Side-chain swaps in a minibinder against CutR

The target was the transcriptional regulatory protein CutR from Streptomyces lividans.

Target sequence: MRVLVVEDEQLLADAVATGLRREAMAVDVVYDGAAALERIGVNDYDVVVLDRDLPLVHGDDVCRKIVELGMPTRVLMLTASGDVSDRVEGLEIGADDYLPKPFAFSELIARVRALGRRTSVPLPPVLERAGIKLDPNRREVFRDGKEVQLAPKEFAVLEVLMRSEGAVVSAEQLLEKAWDENTDPFTNVVRVTVMTLRRKLGEPPVIVTVPGSGYRI

Starting binder sequence: GYTLEQHYERVEDYIYERYRRDPNPAFAPFFTEDYVRVTIYRRVGGRDYEDAIFLVYKDGRVEAEKILSEDARRLLEELREVAR

Predicted starting complex, target first:
Amino acid sequence: MRVLVVEDEQLLADAVATGLRREAMAVDVVYDGAAALERIGVNDYDVVVLDRDLPLVHGDDVCRKIVELGMPTRVLMLTASGDVSDRVEGLEIGADDYLPKPFAFSELIARVRALGRRTSVPLPPVLERAGIKLDPNRREVFRDGKEVQLAPKEFAVLEVLMRSEGAVVSAEQLLEKAWDENTDPFTNVVRVTVMTLRRKLGEPPVIVTVPGSGYRI
Amino acid sequence: GYTLEQHYERVEDYIYERYRRDPNPAFAPFFTEDYVRVTIYRRVGGRDYEDAIFLVYKDGRVEAEKILSEDARRLLEELREVAR
């Protein structure tokens, strides 16, 4: 799942991003509405976590633009208050959900996940392919009935591959979907992560390298 | 000399380039302490099957546990030259 966090309070934005990344989400962070509109224009996000009170380009205007363009992206609006008038205004603008500040981080995660499911093509909650069973909600992986313990990035890579249903996924696509924009594009991180993932999944191999193209299951 | 990972990386890079424009076969490594077991798959009629299994050792030797196709036999000879 790819998430954009739009929040002008940098410490809060970075804390939200850190927490979402711990949940195996690919997270970009911007600190104003203009940057948000630029990122939405060039990247496909499943969910935007959008502070309403942004300088210059207001959160309401960002949300309105997403709706106007007919984007499948879902919007979770962060509001200063949870009173009825704020909820009504949010619904009239077209936000998919809202969360008043201050919020429990566990509630933020739950709402982001719920919206992410609505934005994606409906897939079973548990993914199964090539003897692998992956539960994205419980963050559990089994191979032939035996649990496999994966690091967050290994889990994220495996999920992308399994959701691709045998299609080849390039290293660039893996970097985009499983890592954030702060990752150095010249790194071998995808190759190393796939190597470790292969070791943990064991034999016979389930992840294959397709020359010139990338990886598949 | 090179590590086991470095020997495998040279083998991987060679296979990747050799089949870059015709990506049948595909391949997958499995690392052990003493060698990397590289399975070569060919896809026919939408199904993968094992065309070859190569072993890449710490010293750079490449041997075969299994070879079915002539192309896989040629690949083995090429890898023995490249892995040195």
């Amino acid at each position: 799942m790819r998430v954009l966090v739009v929040e002008d309070e940098q410490l809060l934005a970075d804390a939200v991003a850190t927490g979402l990344r711990r949940e195996a989400m690919a997270v970009d962070v911007v600190y104003d509405g203009a940057a948000a509109l630029e990122r939405i224009g060039v990247n496909d996000y499943d969910v935007v976590v959008l502070d309403r009170d942004l300088p210059l380009v207001h959160g309401d205007d960002v949300c309105r633009k997403i709706v106007e363009l007919g984007m499948p992206t879902r919007v979770l609006m962060l509001t200063a208050s949870g009173d009825v008038s704020d909820r009504v205004e949010g619904l009239e603008i077209g936000a998919d959900d809202y969360l008043p500040k201050p919020f429990a981080f566990s509630e933020l995660i739950a709402r982001v996940r719920a919206l992410g499911r609505r934005t994606s093509v409906p897939l079973p909650p548990v993914l199964e392919r090539a003897g692998i069973k992956l539960d994205p909600n419980r963050r559990e992986v089994f191979r032939d009935g035996k649990e496999v313990q994966l690091a967050p990035k290994e889990f994220a890579v495996l999920e992308v591959l399994m959701r691709s249903e045998g299609a080849v996924v390039s290293a660039e696509q893996l970097l985009e979907k499983a890592w954030d924009e702060n990752t150095d594009p010249f790194t071998n991180v995808v190759r190393v992560t796939v190597m470790t993932l292969r070791r943990k999944l064991g034999e016979p191999p389930v992840i294959v390298t397709v020359p010139g193209s990338g990886y598949r299951i | 000399g090179y590590t086991l990972e470095q020997h495998y990386e040279r083998v991987e890079d060679y296979i990747y380039e050799r089949y870059r424009r015709d990506p049948n076969p595909a391949f997958a490594p499995f690392f052990t302490e003493d060698y990397v077991r590289v399975t070569i798959y060919r896809r026919v009629g939408g199904r993968d099957y094992e065309d070859a299994i190569f072993l890449v050792y710490k010293d750079g030797r490449v041997e075969a546990e299994k070879i079915l196709s002539e192309d896989a036999r040629r690949l083995l000879e090429e890898l023995r030259e490249v892995a040195r």

All structures and changes in binding described here came from computation, not measurement.

1. Tyr41Trp enlarged a binder strand residue that rested against target Val208. In this model, the swap appeared to leave binding no better or worse. The indole also reached target Pro205, but a lost salt bridge between binder Arg37 and target Glu203 may have offset this. The starting binder remained the parent sequence.

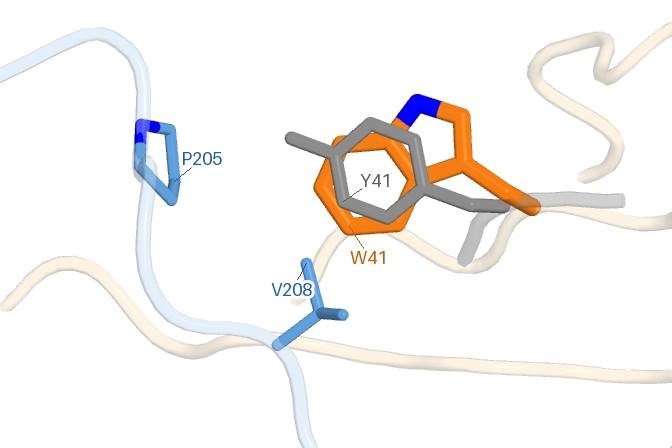
Tyr41Trp beside target Pro205 and Val208, with the old side chain gray, the new one orange and target residues blue. Only one of the repeated predictions is pictured each time, with dashes for its possible hydrogen bonds; the text follows the consensus of the predictions, so the two can differ.

2. Asp13Glu/Ala26Ser altered a helix residue paired with target Arg191 and a strand residue touching target Val208 and Val210. After these swaps, predicted affinity matched that of the parent sequence, and neither was kept. Glu13 had no stable partner and Ser26 retained only Val210, suggesting that the lost contacts were dispensable here.

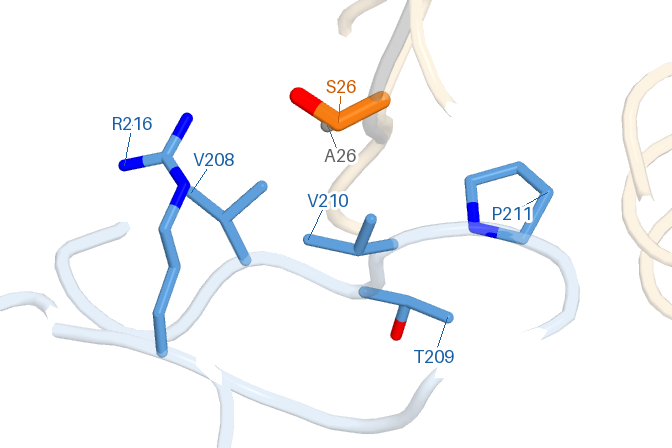
Ala26Ser with target Val208, Thr209, Val210, Pro211 and Arg216.

3. Pro25Val replaced a strand residue that only grazed target Pro211. Once it was introduced, the candidate became a tighter binder in the model and took over as the parent sequence. Valine merely brushed target Val210 and Pro211, so contacts did not explain the gain. It suits strands better than proline and may have steadied the binder's backbone.

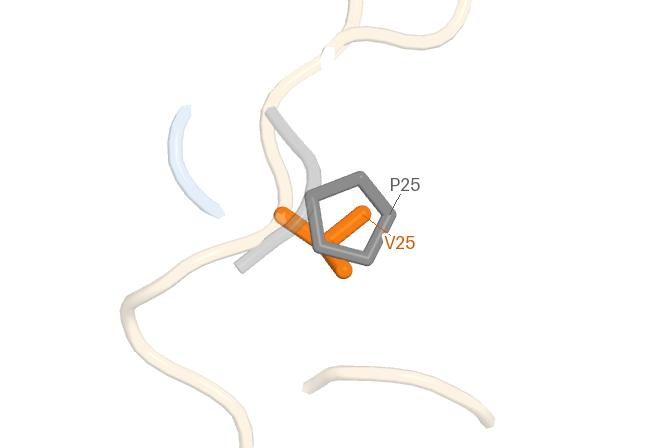
Pro25Val, with no target residue near enough to be drawn.

4. Tyr8Glu/Tyr19Trp changed two helix residues: Tyr8 had no stable target contact, while Tyr19 lay against target Pro211. The pair was predicted to reduce affinity and was dropped. Glu8 formed a salt bridge with target Arg191, but Trp19 scarcely reached Pro211, and binder Tyr16 lost that contact. Poorer packing around the proline may have outweighed the new charge pair.

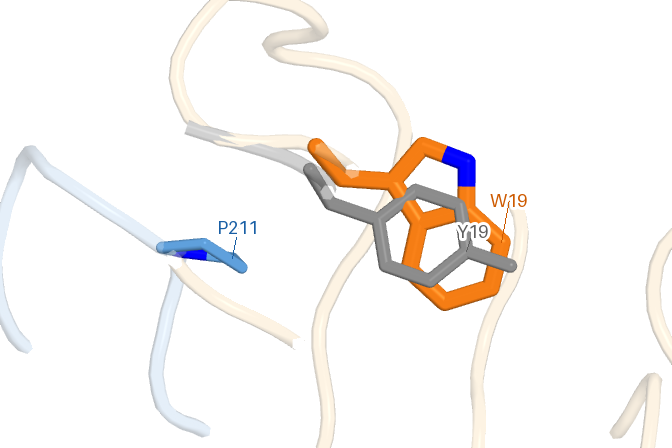
Tyr19Trp beside target Pro211.

5. Phe30Ile/Thr32Lys replaced a ring lying against target loop residues Gly202 and Glu203, and a loop threonine with no lasting target contact. Modelled binding appeared no better or worse, so the parent sequence stood. Ile30 touched target Glu203 and Pro205, while Lys32 formed a salt bridge with Glu203. The swaps could have been individually neutral or mutually offsetting.

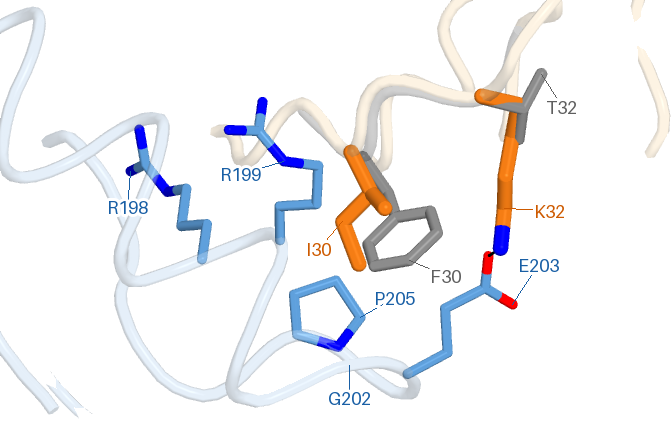
Phe30Ile/Thr32Lys with target Arg198, Arg199, Gly202, Glu203 and Pro205.

6. Phe30Ile alone removed the same ring from target Gly202 and Glu203. After this swap, the binder showed a loss in predicted affinity, and Phe30 stayed. Isoleucine again traded Gly202 for target Pro205. Comparison with the preceding candidate suggested that Lys32 had compensated for a less favorable fit.

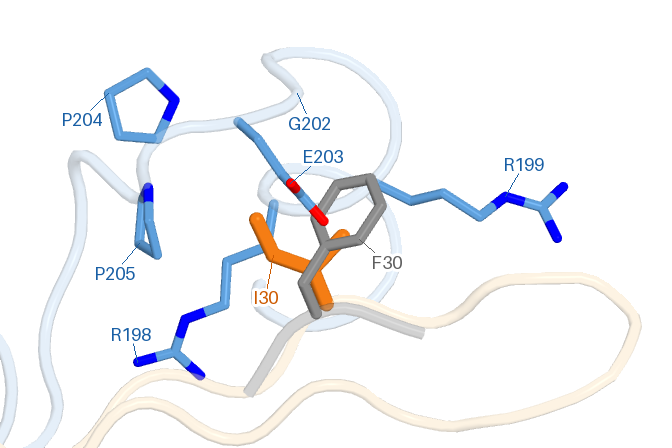
Phe30Ile with target Arg198, Arg199 and Gly202 through Pro205.

7. Pro29Asp/Phe31Asp put acids at strand positions that touched target Arg198 and Met195, respectively. With both introduced, the modelled binder became neither tighter nor weaker, and they were not retained. Both aspartates contacted Met195, with Asp29 pairing with target Arg198 and Asp31 with target Arg199. The cost of stripping water from these charges may have cancelled their attraction.

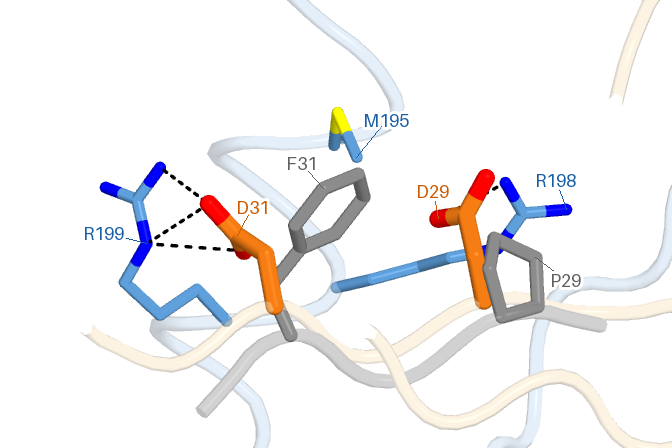
Pro29Asp/Phe31Asp with target Met195, Arg198 and Arg199.

8. Phe30Ile/Asp48Glu replaced the ring beside target Gly202 and Glu203 and lengthened an acid paired with target Arg216. The combination was predicted to preserve affinity and was not adopted. Glu48 kept the salt bridge, while Ile30 met target Glu203, Pro204 and Pro205. This slightly different seating may have eased the penalty seen with isoleucine alone.

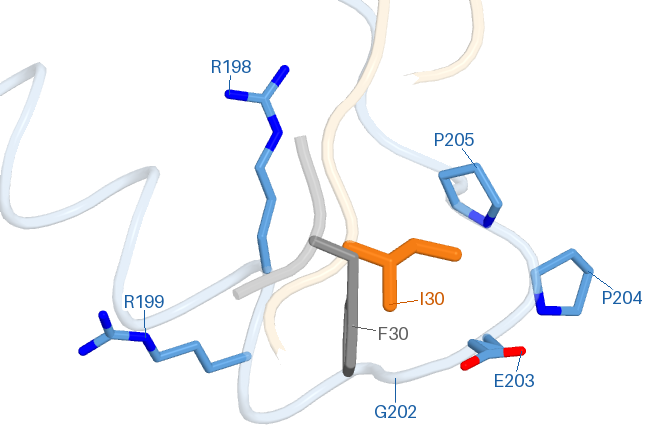
Phe30Ile near target Arg198, Arg199, Glu203, Pro204 and Pro205.

9. Arg43Ser removed a positive charge from a binder strand close to target Arg216. In this model, it appeared to worsen binding and was discarded. Serine made no lasting target contact, binder Ala26 and Ala28 parted from target Val208, and Ala26 also left target Val210. Despite the like charges, the long arginine may have supported the neighboring strand's packing.

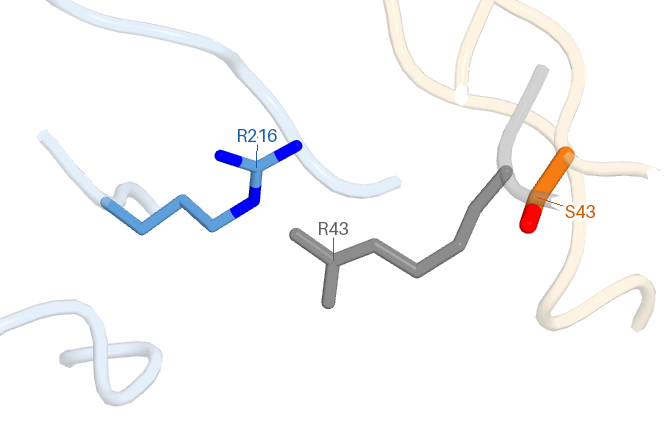
Arg43Ser beside target Arg216.

10. Glu5Arg reversed the charge of a helix residue that skimmed target Met195. After the swap, computed affinity fell below that of the parent sequence, which was retained. Arg5 still only skimmed Met195, but binder Phe31 lost that contact, and binder Glu12 lost its salt bridge to target Arg191. Extra positive charge probably suited this arginine-rich target helix poorly.

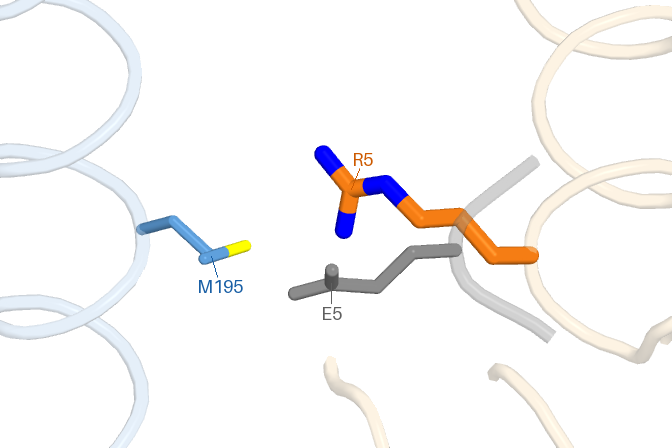
Glu5Arg beside target Met195.

11. Pro29Tyr placed a large aromatic group where proline met target Arg198. Once it was introduced, the candidate became a weaker binder in the prediction and was set aside. Tyr29 touched target Met195 and Arg198, hydrogen bonding to the latter, yet binder Ala26 and Ala28 lost contact with target Val208. Accommodating the ring may have displaced the strand.

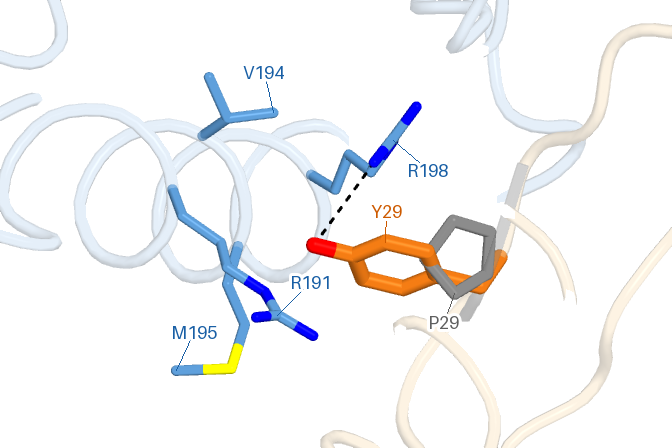
Pro29Tyr with target Arg191, Val194, Met195 and Arg198.

12. Phe31Leu/Thr32Lys changed the ring against target Met195 and the unengaged loop threonine. The pair was predicted to enhance affinity, and this candidate became the parent sequence. Leu31 kept the Met195 contact and Lys32 paired with target Glu203. Binder Tyr8 now reached Met195 and hydrogen bonded to target Arg198, perhaps because leucine left more room. Neither swap was tested alone.

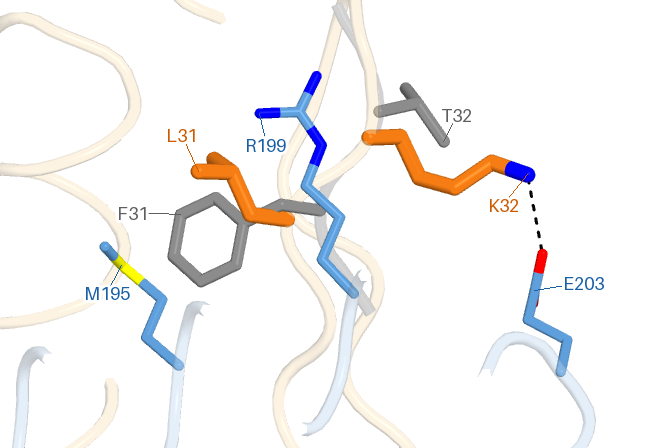
Phe31Leu/Thr32Lys with target Met195, Arg199 and Glu203.

13. Asp13Glu/Lys32Thr altered the binder's salt-bridge partners for target Arg191 and Glu203. In the model, binding appeared essentially unchanged, so Asp13 and Lys32 stayed. Glu13 paired with Arg191 while binder Glu12 let go, and Thr32 hardly reached Glu203. The lysine's bridge thus seemed dispensable alongside Leu31, although the accompanying swap clouded that inference.

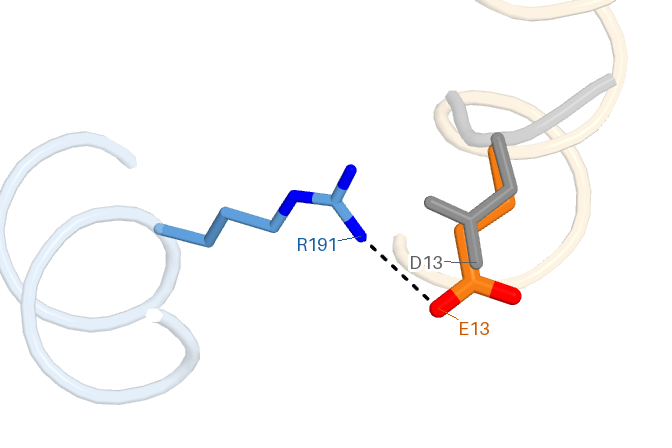
Asp13Glu beside target Arg191.

14. Tyr16Glu/Phe27Tyr changed two rings lying against target Thr209 and Pro211; Tyr16 also hydrogen bonded to the target backbone at Gly212 and Ser213. After these swaps, predicted affinity was level with the parent sequence, which stood. Tyr27 preserved the packing and a backbone hydrogen bond to Thr209. Glu16 held only Pro211 and the Gly212 bond, apparently enough in this combination.

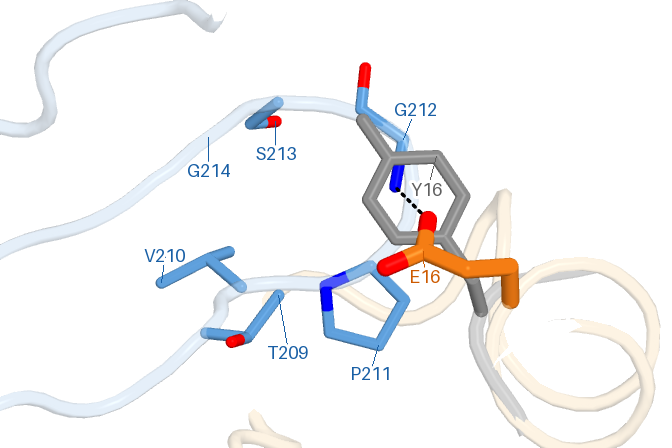
Tyr16Glu with target Thr209 through Gly214.

15. Asp48Glu lengthened the strand acid paired with target Arg216. Once it was introduced, the binder became neither tighter nor weaker in the model, and Asp48 was kept. Glutamate made the same salt bridge, suggesting that this site tolerated either reach.

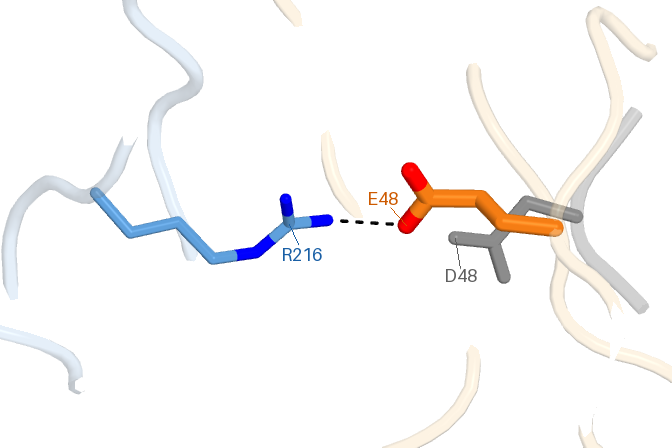
Asp48Glu beside target Arg216.

16. Ala28Val enlarged a small strand residue touching target Pro205. It was predicted to preserve affinity and was not carried forward. Valine additionally reached target Arg198 and Val208, but binder Tyr41 lost Val208, so packing was probably redistributed more than improved.

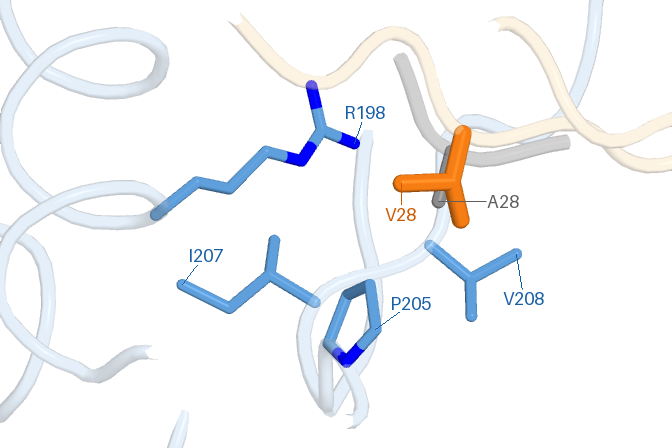
Ala28Val with target Arg198, Pro205, Ile207 and Val208.

17. Phe27Gln/Phe30Tyr changed one ring against target Thr209 and Pro211 and another now against target Arg198, Arg199, Gly202 and Glu203. In this model, the pair appeared to leave binding worse and was rejected. Tyr30 added a hydrogen bond to the Arg199 backbone, while Gln27 kept its backbone bond to Thr209 but lost Pro211. Losing aromatic cover there was a plausible cause, though not isolated.

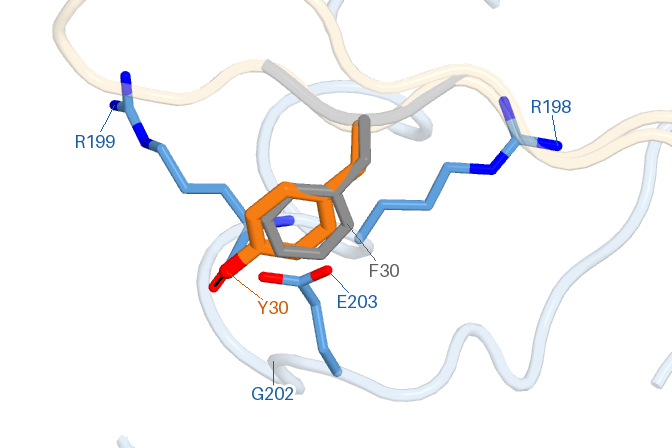
Phe30Tyr with target Arg198, Arg199, Gly202 and Glu203.

18. Phe30Ile, now alongside Leu31 and Lys32, replaced the ring touching target Arg198, Arg199, Gly202 and Glu203. After the swap, the binder showed a gain in predicted affinity, and isoleucine was kept. It contacted target Arg198, Glu203 and Pro205, while binder Arg37 settled against Glu203. Because the same swap had earlier been unfavorable, its new neighbors probably allowed a better fit.

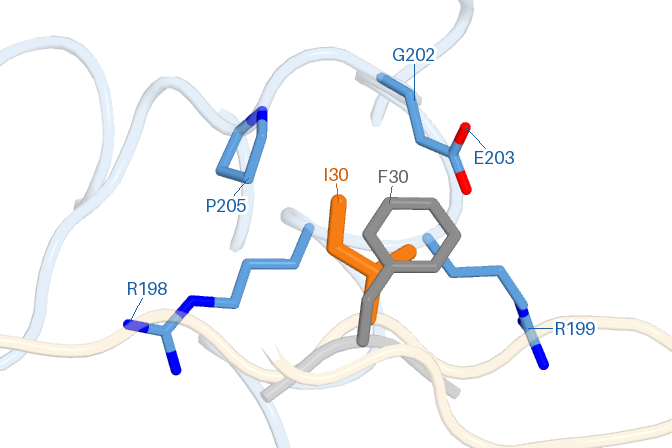
Phe30Ile with target Arg198, Arg199, Gly202, Glu203 and Pro205.

The best candidate carried Pro25Val/Phe30Ile/Phe31Leu/Thr32Lys. It was predicted to bind far better than the starting binder, and its interface was modelled with confidence.

Final binder sequence: GYTLEQHYERVEDYIYERYRRDPNVAFAPILKEDYVRVTIYRRVGGRDYEDAIFLVYKDGRVEAEKILSEDARRLLEELREVAR

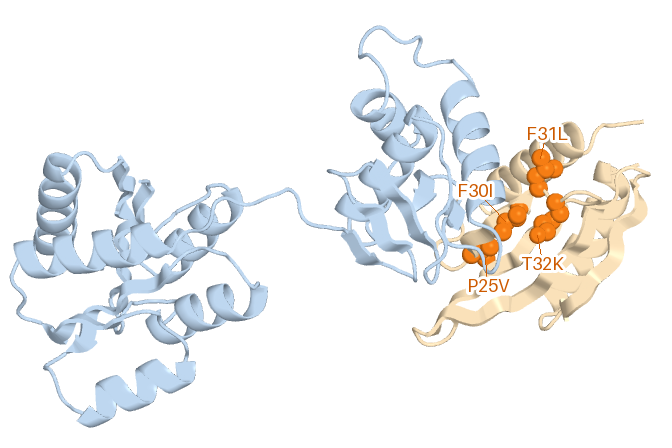
The final complex, with the target pale blue, the binder pale orange and side chains that differ from the start as orange spheres.

The predictions favored a binder strand joined to target Thr209 through the backbone at position 27, with an aromatic ring there covering target Pro211. Along that strand they favored valine at 25, compact residues at 28 and 29, and leucine at 31 against target Met195, together with lysine at 32 near target Glu203. Isoleucine at 30 helped only once Leu31 and Lys32 were present.

On the binder helix, the favored arrangement set acids at 12 and 13 opposite target Arg191, Tyr8 against target Met195 and Arg198, and Tyr16 and Tyr19 around target Pro211, although position 16 accepted glutamate alongside Tyr27.

The predictions disfavored arginine at binder position 5, tyrosine at 29 and serine in place of Arg43, as well as the paired swaps that loosened the rings around target Pro211. Extra salt bridges or packing often brought no predicted benefit, particularly when existing contacts were lost in exchange.